# Minibinder variants against a Pseudomonas chagasin domain protein

The target is the proteinase inhibitor I42 chagasin domain-containing protein from Pseudomonas.

Target sequence: MNVQVKALAPPRLREAIEHNGEFTLYVHNLVDPAHGEVQSYPNVSKGDKITFKVSTSTGNEYSWELAVGSPADAPFVFEIPKKIFAEKLVPGATAKLSYSVQTSSGNTAESPDLRVYLKH

Starting binder sequence: MKLKDFEKVREDGFDYYNFYLQNYSKDYYPYIHLYFQGKYVPVQILREDKKTGDRRPYKQGYVRKKPNESDEDALEKAAKEGEKALKEVLASQ

A model of the two together, with the target as the first chain:
Amino acid sequence: MNVQVKALAPPRLREAIEHNGEFTLYVHNLVDPAHGEVQSYPNVSKGDKITFKVSTSTGNEYSWELAVGSPADAPFVFEIPKKIFAEKLVPGATAKLSYSVQTSSGNTAESPDLRVYLKH
Amino acid sequence: MKLKDFEKVREDGFDYYNFYLQNYSKDYYPYIHLYFQGKYVPVQILREDKKTGDRRPYKQGYVRKKPNESDEDALEKAAKEGEKALKEVLASQ
């Protein structure tokens, strides 16, 4: 059955700082690129496809797919250009990060969103 | 492929090992990217845009460094796995 579909963790953003359950990216301090991370998920298999997405409240978009090779306990990494966060940056801007998995058997699952507050 | 075919790049105190396909496309370089992450060597197949330098992963797998294995031996295994993975990616283009 599709138990792994219900177990996806939200993505991580390596450069984001957590305070009291809230995540902030200080865009001025960011060295290009940022690193979106997908934790190894239950029943990860060679041939799975992971699509990582970022959207900002100011209209910037990132989407990219990778194929899973030999899986391990280490995260899958997506390099996100700094401009995705930096363009049209205004006070109060946010980014939403998520990923989806298409298993080699054809099943799909979507992660919860990670919301990141964007600051200079 | 052998590790000697890779370019070693030292950045921020860490060693990275890259193999770029120079004449594959006018728009980008496919490449293999290796480094240590604890007991693993991630084996990434990426492309790098020739104009912008933007890098995007095609595929990511891992090779495990065994407890009694040298770094060089682990990297040689990773280089061979990287060659296999690169061929798989390019064949699917």
């Amino acid at each position: 059955m599709n138990v792994q579909v219900k177990a996806l963790a939200p993505p991580r953003l390596r450069e984001a700082i957590e305070h009291n359950g809230e995540f902030t990216l200080y865009v001025h301090n960011l060295v290009d690129p940022a690193h979106g991370e997908v934790q190894s998920y239950p029943n990860v298999s060679k041939g799975d496809k992971i699509t990582f997405k970022v959207s900002t409240s100011t209209g910037n978009e990132y989407s990219w797919e990778l194929a899973v090779g030999s899986p391990a306990d280490a995260p899958f990494v997506f390099e996100i250009p700094k401009k995705i966060f930096a363009e049209k940056l205004v006070p109060g801007a946010t980014a939403k990060l998520s990923y989806s998995v298409q298993t080699s058997s054809g099943n799909t699952a979507e992660s919860p969103d990670l919301r990141v507050y964007l600051k200079h | 492929m052998k590790l000697k075919d890779f370019e070693k790049v030292r950045e921020d105190g860490f060693d990275y090992y890259n193999f770029y396909l120079q004449n594959y496309s006018k728009d980008y370089y496919p490449y293999i990217h290796l480094y240590f992450q604890g007991k693993y060597v991630p084996v990434q197949i990426l492309r790098e845009d020739k104009k912008t330098g933007d890098r995007r992963p095609y595929k990511q797998g891992y090779v495990r460094k065994k407890p009694n294995e040298s770094d060089e031996d682990a990297l040689e295994k990773a280089a061979k796995e990287g060659e296999k993975a690169l061929k798989e990616v390019l064949a699917s283009q």

All structures and binding outcomes here are predictions, with no experimental measurements behind them.

## The pairing strand

In round 1, with K59Y in its fifth strand, the binder is predicted to bind more tightly than the starting design. The lysine rests against target A67 and G69, close to the like charge of target K46. Tyrosine keeps only the G69 contact, but relief of that repulsion probably contributes to the gain. This variant becomes the current lead.

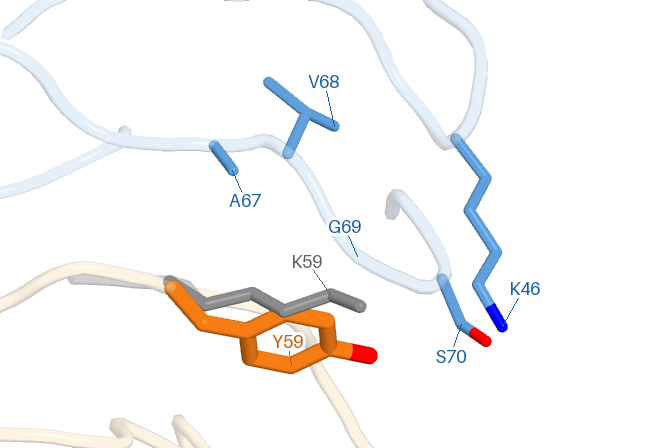
K59Y near target K46, A67 and G69, with the old side chain in gray, the new in orange and target residues in blue. These views use one predicted model apiece and draw its polar contacts as dashes; some don't hold up in repeat predictions, and the text doesn't count them.

In round 2, Q60Y shifts predicted binding unfavorably when placed in the current lead. Binder Q60 lies against target L66 and F76 while its backbone pairs with target A67 and G69. The tyrosine variant cannot be placed reliably, perhaps because the ring fits this site poorly. Q60 stays.

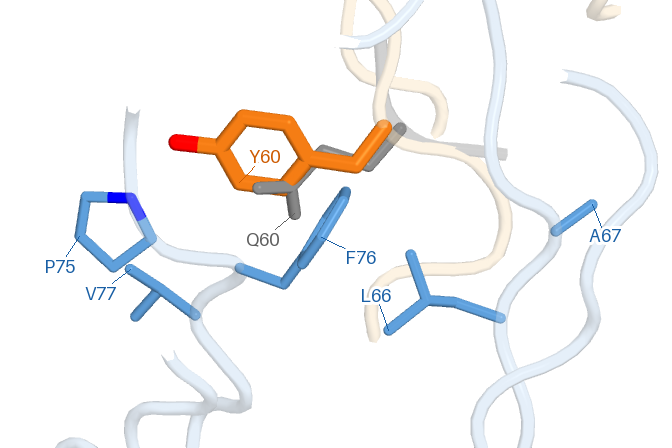
Q60Y beside target L66, A67 and F76.

Round 3 tests Y62F, a winner by a wide margin in predicted binding. Both residues form backbone hydrogen bonds with target S70 and touch target A72 and A74. Phenylalanine gives up a hydrogen bond to the backbone of target P75 and adds contact with target P71 and F76. Burying a hydroxyl in this largely nonpolar patch may cost more than its hydrogen bonding repays. Y62F is carried forward.

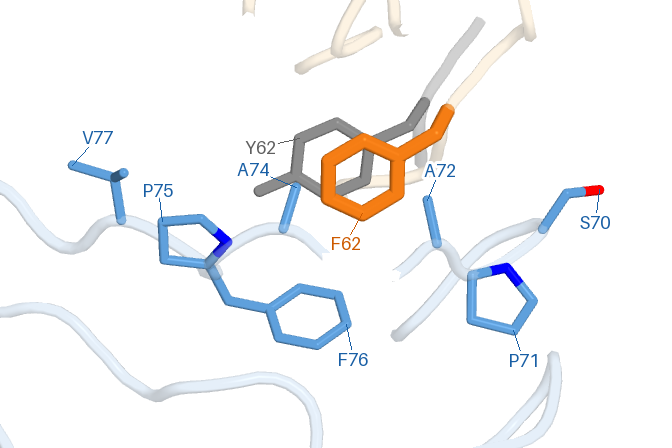
Y62F among target P71, A72, A74, P75 and F76.

With Y58L introduced in round 4, computed affinity holds about steady. Leucine preserves the backbone pairing with target A67 but loses the ring's contact with target W64, while binder Y59 gains contact with target A67. The ring seems dispensable, and the current lead is unchanged.

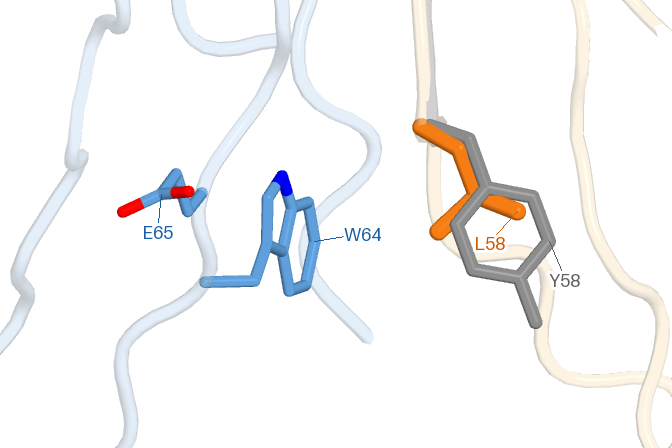
Y58L next to target W64 and E65.

The Y59M variant of round 5 is predicted to bind less tightly than the current lead. Methionine touches target A67 as well as G69, so lost contacts do not explain the decline. Both side chains are neutral, which suggests that tyrosine offers more than charge removal, possibly a flat face over the glycine. Y59 is retained.

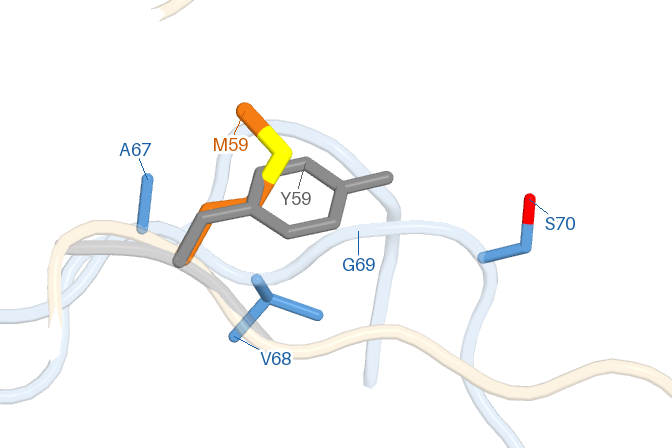
Y59M alongside target A67, V68, G69 and S70.

In round 6, Q60A makes modelled binding worse and is set aside. Alanine keeps the backbone pairing and still touches target F76, but loses the contact with target L66 and the side-chain hydrogen bonds to the backbone of target P75 and V77. Binder F62 also loses touch with target F76. Glutamine appears to bridge neighboring target segments in a way that a methyl group cannot.

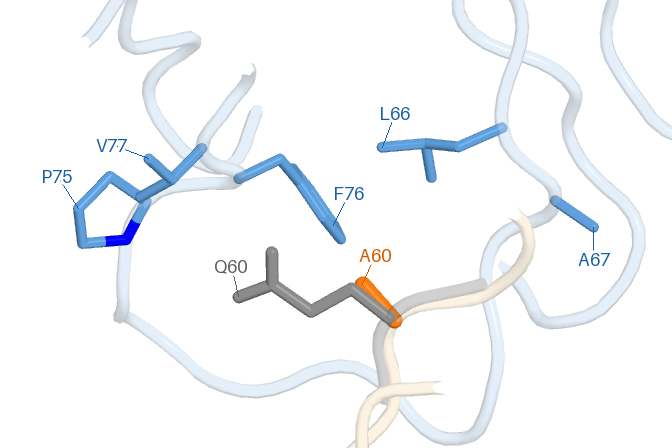
Q60A with target L66, P75, F76 and V77.

With F62L in round 7, the binder is expected to bind far less tightly. Leucine retains the backbone bond to target S70 and the contacts with target A72 and A74, but no longer reaches P71 or F76. A new contact between binder R47 and target W64 does not compensate. The patch seems to need the breadth of an aromatic ring, and F62 stays.

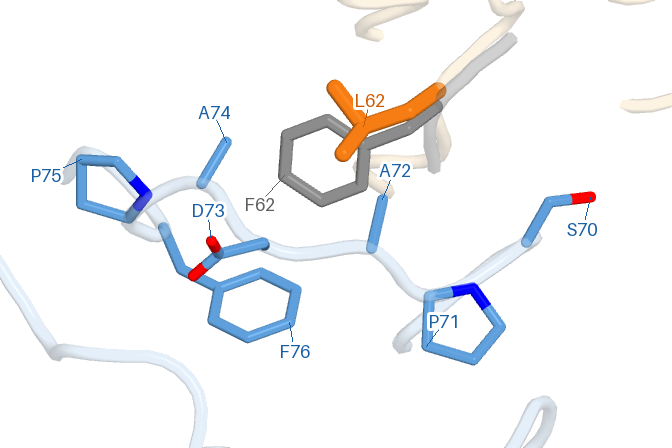
F62L among target P71, A72, A74 and F76.

In round 8, Q60D shifts predicted binding sharply for the worse and is not kept. No dependable bound arrangement emerges, so the explanation rests on chemistry. Aspartate is shorter than glutamine, cannot donate hydrogen bonds to the backbone of target P75 and V77, and would bring a charge against nonpolar target L66 and F76.

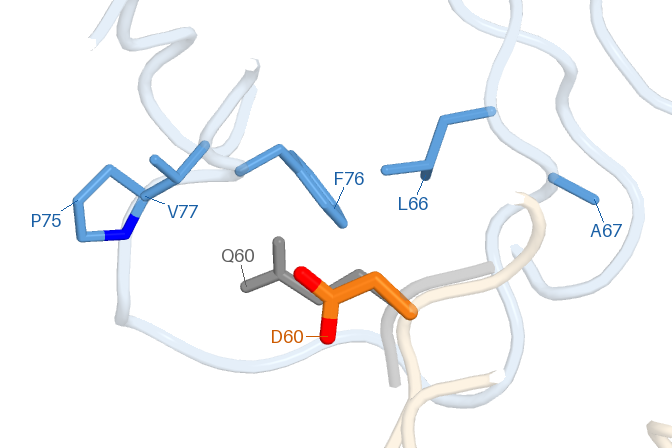
Q60D near target L66, P75, F76 and V77.

## The strand and its flank

Round 9 combines Q44M and R55D, and the pair is a loser for predicted binding. Binder Q44, in the fourth strand, grazes target V77, whereas methionine makes no lasting contact. Binder R55 forms a salt bridge with target E79, which aspartate replaces with a meeting of like charges. That reversal is a plausible cause, but the two effects are not separated. Neither mutation is kept.

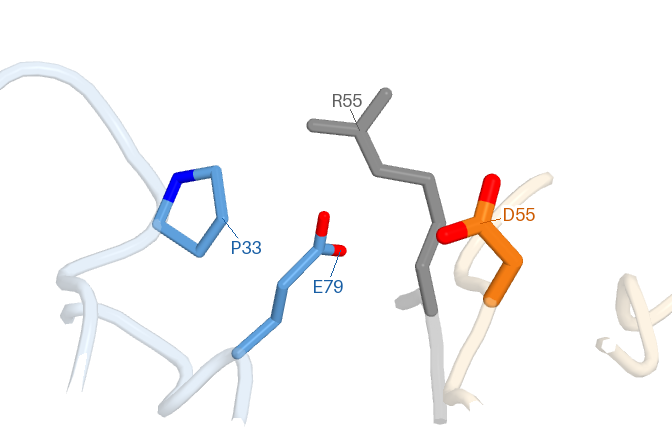
R55D with target P33 and E79.

With Q60W introduced in round 10, computed affinity falls steeply. Tryptophan maintains the backbone pairing and lies against target L66, F76 and V77, but the hydrogen bonds to target P75 and V77 disappear, as does the contact of binder F62 with target F76. Nonpolar bulk seems a poor substitute for the amide, so Q60 remains.

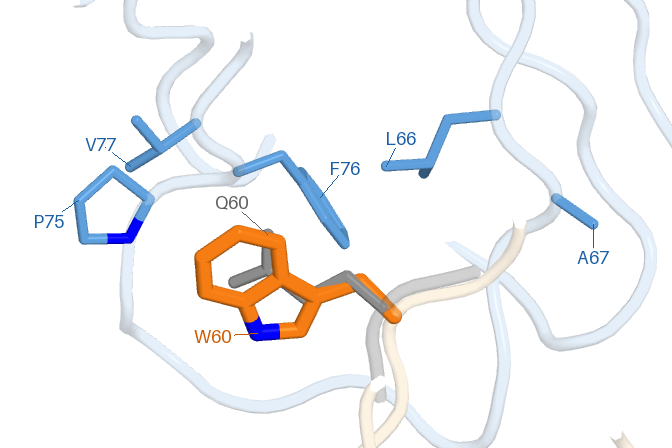
Q60W beside target L66, F76 and V77.

The round 11 variant, carrying Q60L and G61L, is predicted to bind far less tightly than the current lead and is dropped. Binder G61 only brushes target G69 and S70, and the double mutant's position on the target is uncertain. Loss of the glutamine's hydrogen bonds, crowding where glycine had no side chain, or both could be responsible.

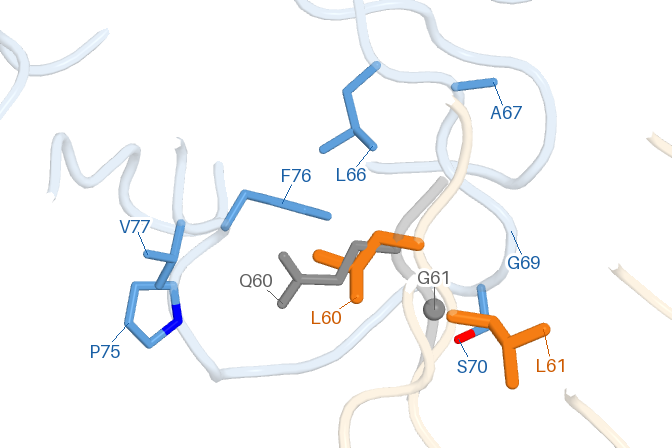
Q60L and G61L near target L66, G69, S70 and F76.

In round 12, Y58M makes little difference to modelled binding, and Y58 stays. Like leucine, methionine keeps the backbone pairing with target A67 and loses contact with target W64, which binder R47 now touches. Position 58 appears to contribute mainly through its backbone.

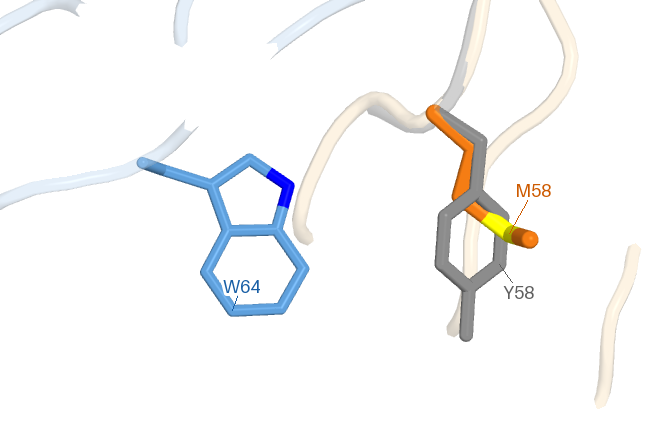
Y58M next to target W64.

## The binder scaffold and the interface center

With Y31M in round 13, the binder is predicted to bind far more tightly. Neither residue at this third-strand position makes persistent contact with the target, so direct contacts do not explain the gain. Elsewhere, binder Q44 acquires a hydrogen bond to the backbone of target V77, which may reflect an adjustment within the binder's sheet. Y31M joins the current lead.

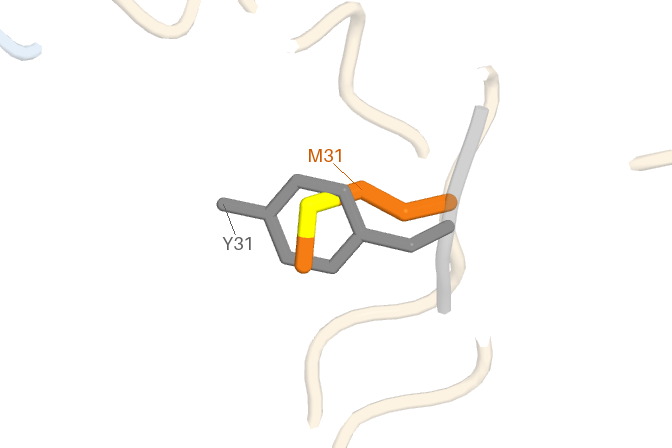
Y31M, with no target residue close enough to be drawn.

In round 14, Q60R shifts predicted binding very unfavorably and is rejected. The variant has no well-defined placement on the target. Arginine can donate hydrogen bonds, but its length and charge probably suit the space beside target L66 and F76 much less well than glutamine's neutral amide does.

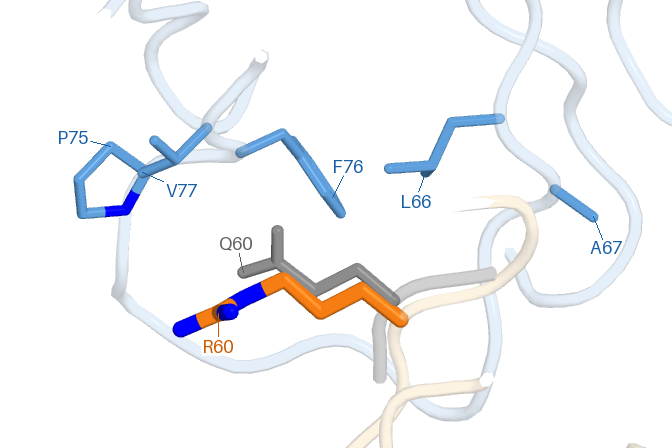
Q60R with target L66, P75, F76 and V77.

Round 15 tests D73T, which is about neutral for predicted binding. The position lies in the binder's helix, and neither aspartate nor threonine engages the target consistently, in keeping with the outcome. The current lead keeps D73.

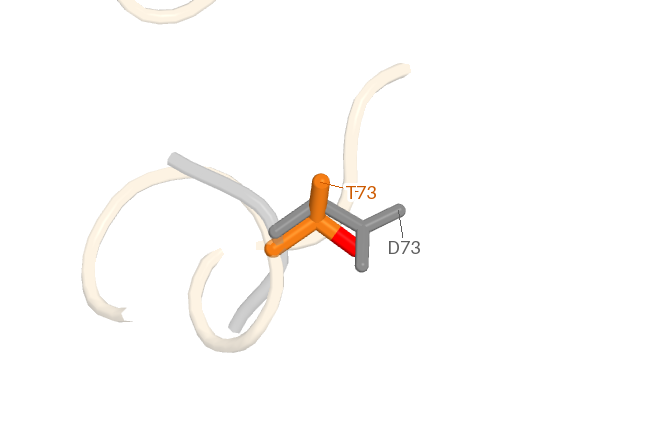
D73T, with no target residue near enough to show.

## The loops and adjoining strands

With D12K and Q37E introduced into binder loops in round 16, computed affinity rises. Binder D12 only skims target V31. Lysine rests against that residue, forms a salt bridge with target E15, and hydrogen-bonds to the backbone of target V31 and P33. Binder residue 37 touches target P75 before and after, and binder D54 gains a salt bridge with target K83. The lysine's contacts offer a plausible explanation, although neither mutation is tested alone. Both are carried forward.

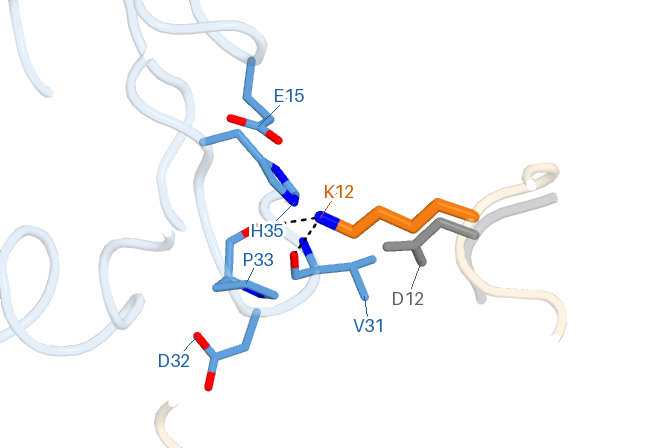
D12K near target E15, V31, D32 and P33.

The round 17 variant, with R56G and F62Y, is predicted to bind less tightly than the current lead. Glycine gives up most of the arginine's contact with target W64 and may loosen the strand, although binder Y58 now touches that tryptophan. Tyrosine keeps the phenylalanine's contacts and adds hydrogen bonds to the backbone of target A74 and P75. The result fits the cost of a hydroxyl inferred in round 3, but either mutation could contribute. Neither is adopted.

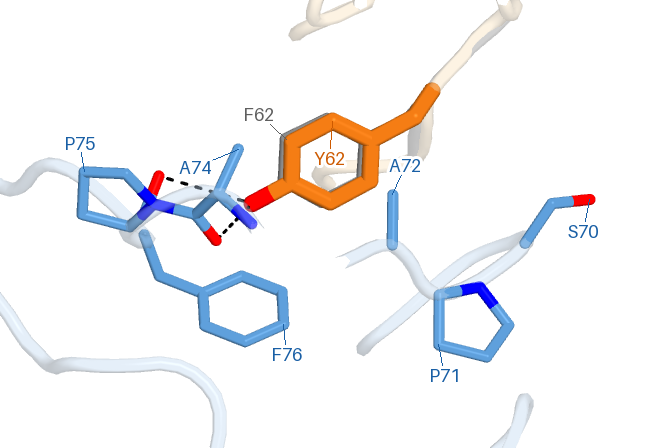
F62Y among target P71, A72, A74, P75 and F76.

In round 18, Q44Y makes modelled binding far worse and is discarded. Tyrosine loses the hydrogen bond to the backbone of target V77 and makes only glancing contact there. Binder K12 also loses its salt bridge with target E15 and its hydrogen bonds to target V31 and P33, suggesting that the ring disturbs the fit beyond its own site.

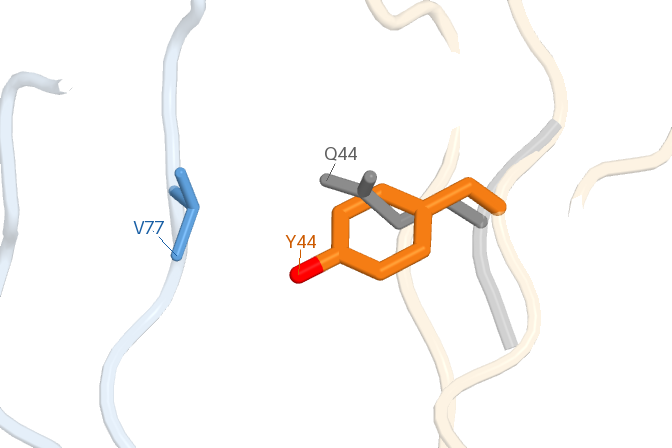
Q44Y beside target V77.

## The whole interface

The best design is the lead from round 16, which carries D12K, Y31M, Q37E, K59Y and Y62F. It is predicted to bind far better than the starting design, and its interface is modelled with confidence.

Final binder sequence: MKLKDFEKVREKGFDYYNFYLQNYSKDYYPMIHLYFEGKYVPVQILREDKKTGDRRPYYQGFVRKKPNESDEDALEKAAKEGEKALKEVLASQ

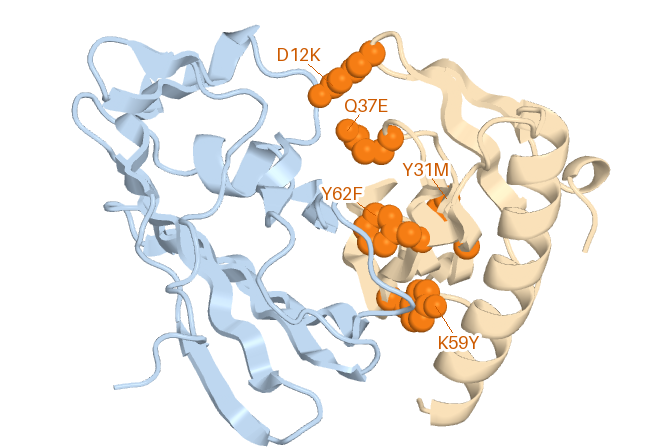
The final complex, with the target in pale blue, the binder in pale orange and side chains that differ from the start as orange spheres.

The predictions favor a binder strand, residues 57 to 62, whose backbone hydrogen-bonds to target W64, A67, G69 and S70. On that strand they favor glutamine at 60, reaching the backbone of target P75 and V77, and phenylalanine at 62, covering target P71, A72, A74 and F76. Tyrosine is preferred at 59, while 58 accepts tyrosine, leucine or methionine. Binder P57 lies against target W64, L66 and F78, though no alternative is tested.

Around the strand, the favored binder has methionine at 31, probably acting indirectly, and glutamine at 44, bonding to target V77. Paired mutations lend less certain support to positive residues at binder positions 12 and 55, opposite target E15 and E79, and to keeping binder R56 against target W64. The predictions argue against lysine near target K46, leucine or tyrosine at binder position 62, tyrosine at 44, and small, charged or aromatic replacements for binder Q60.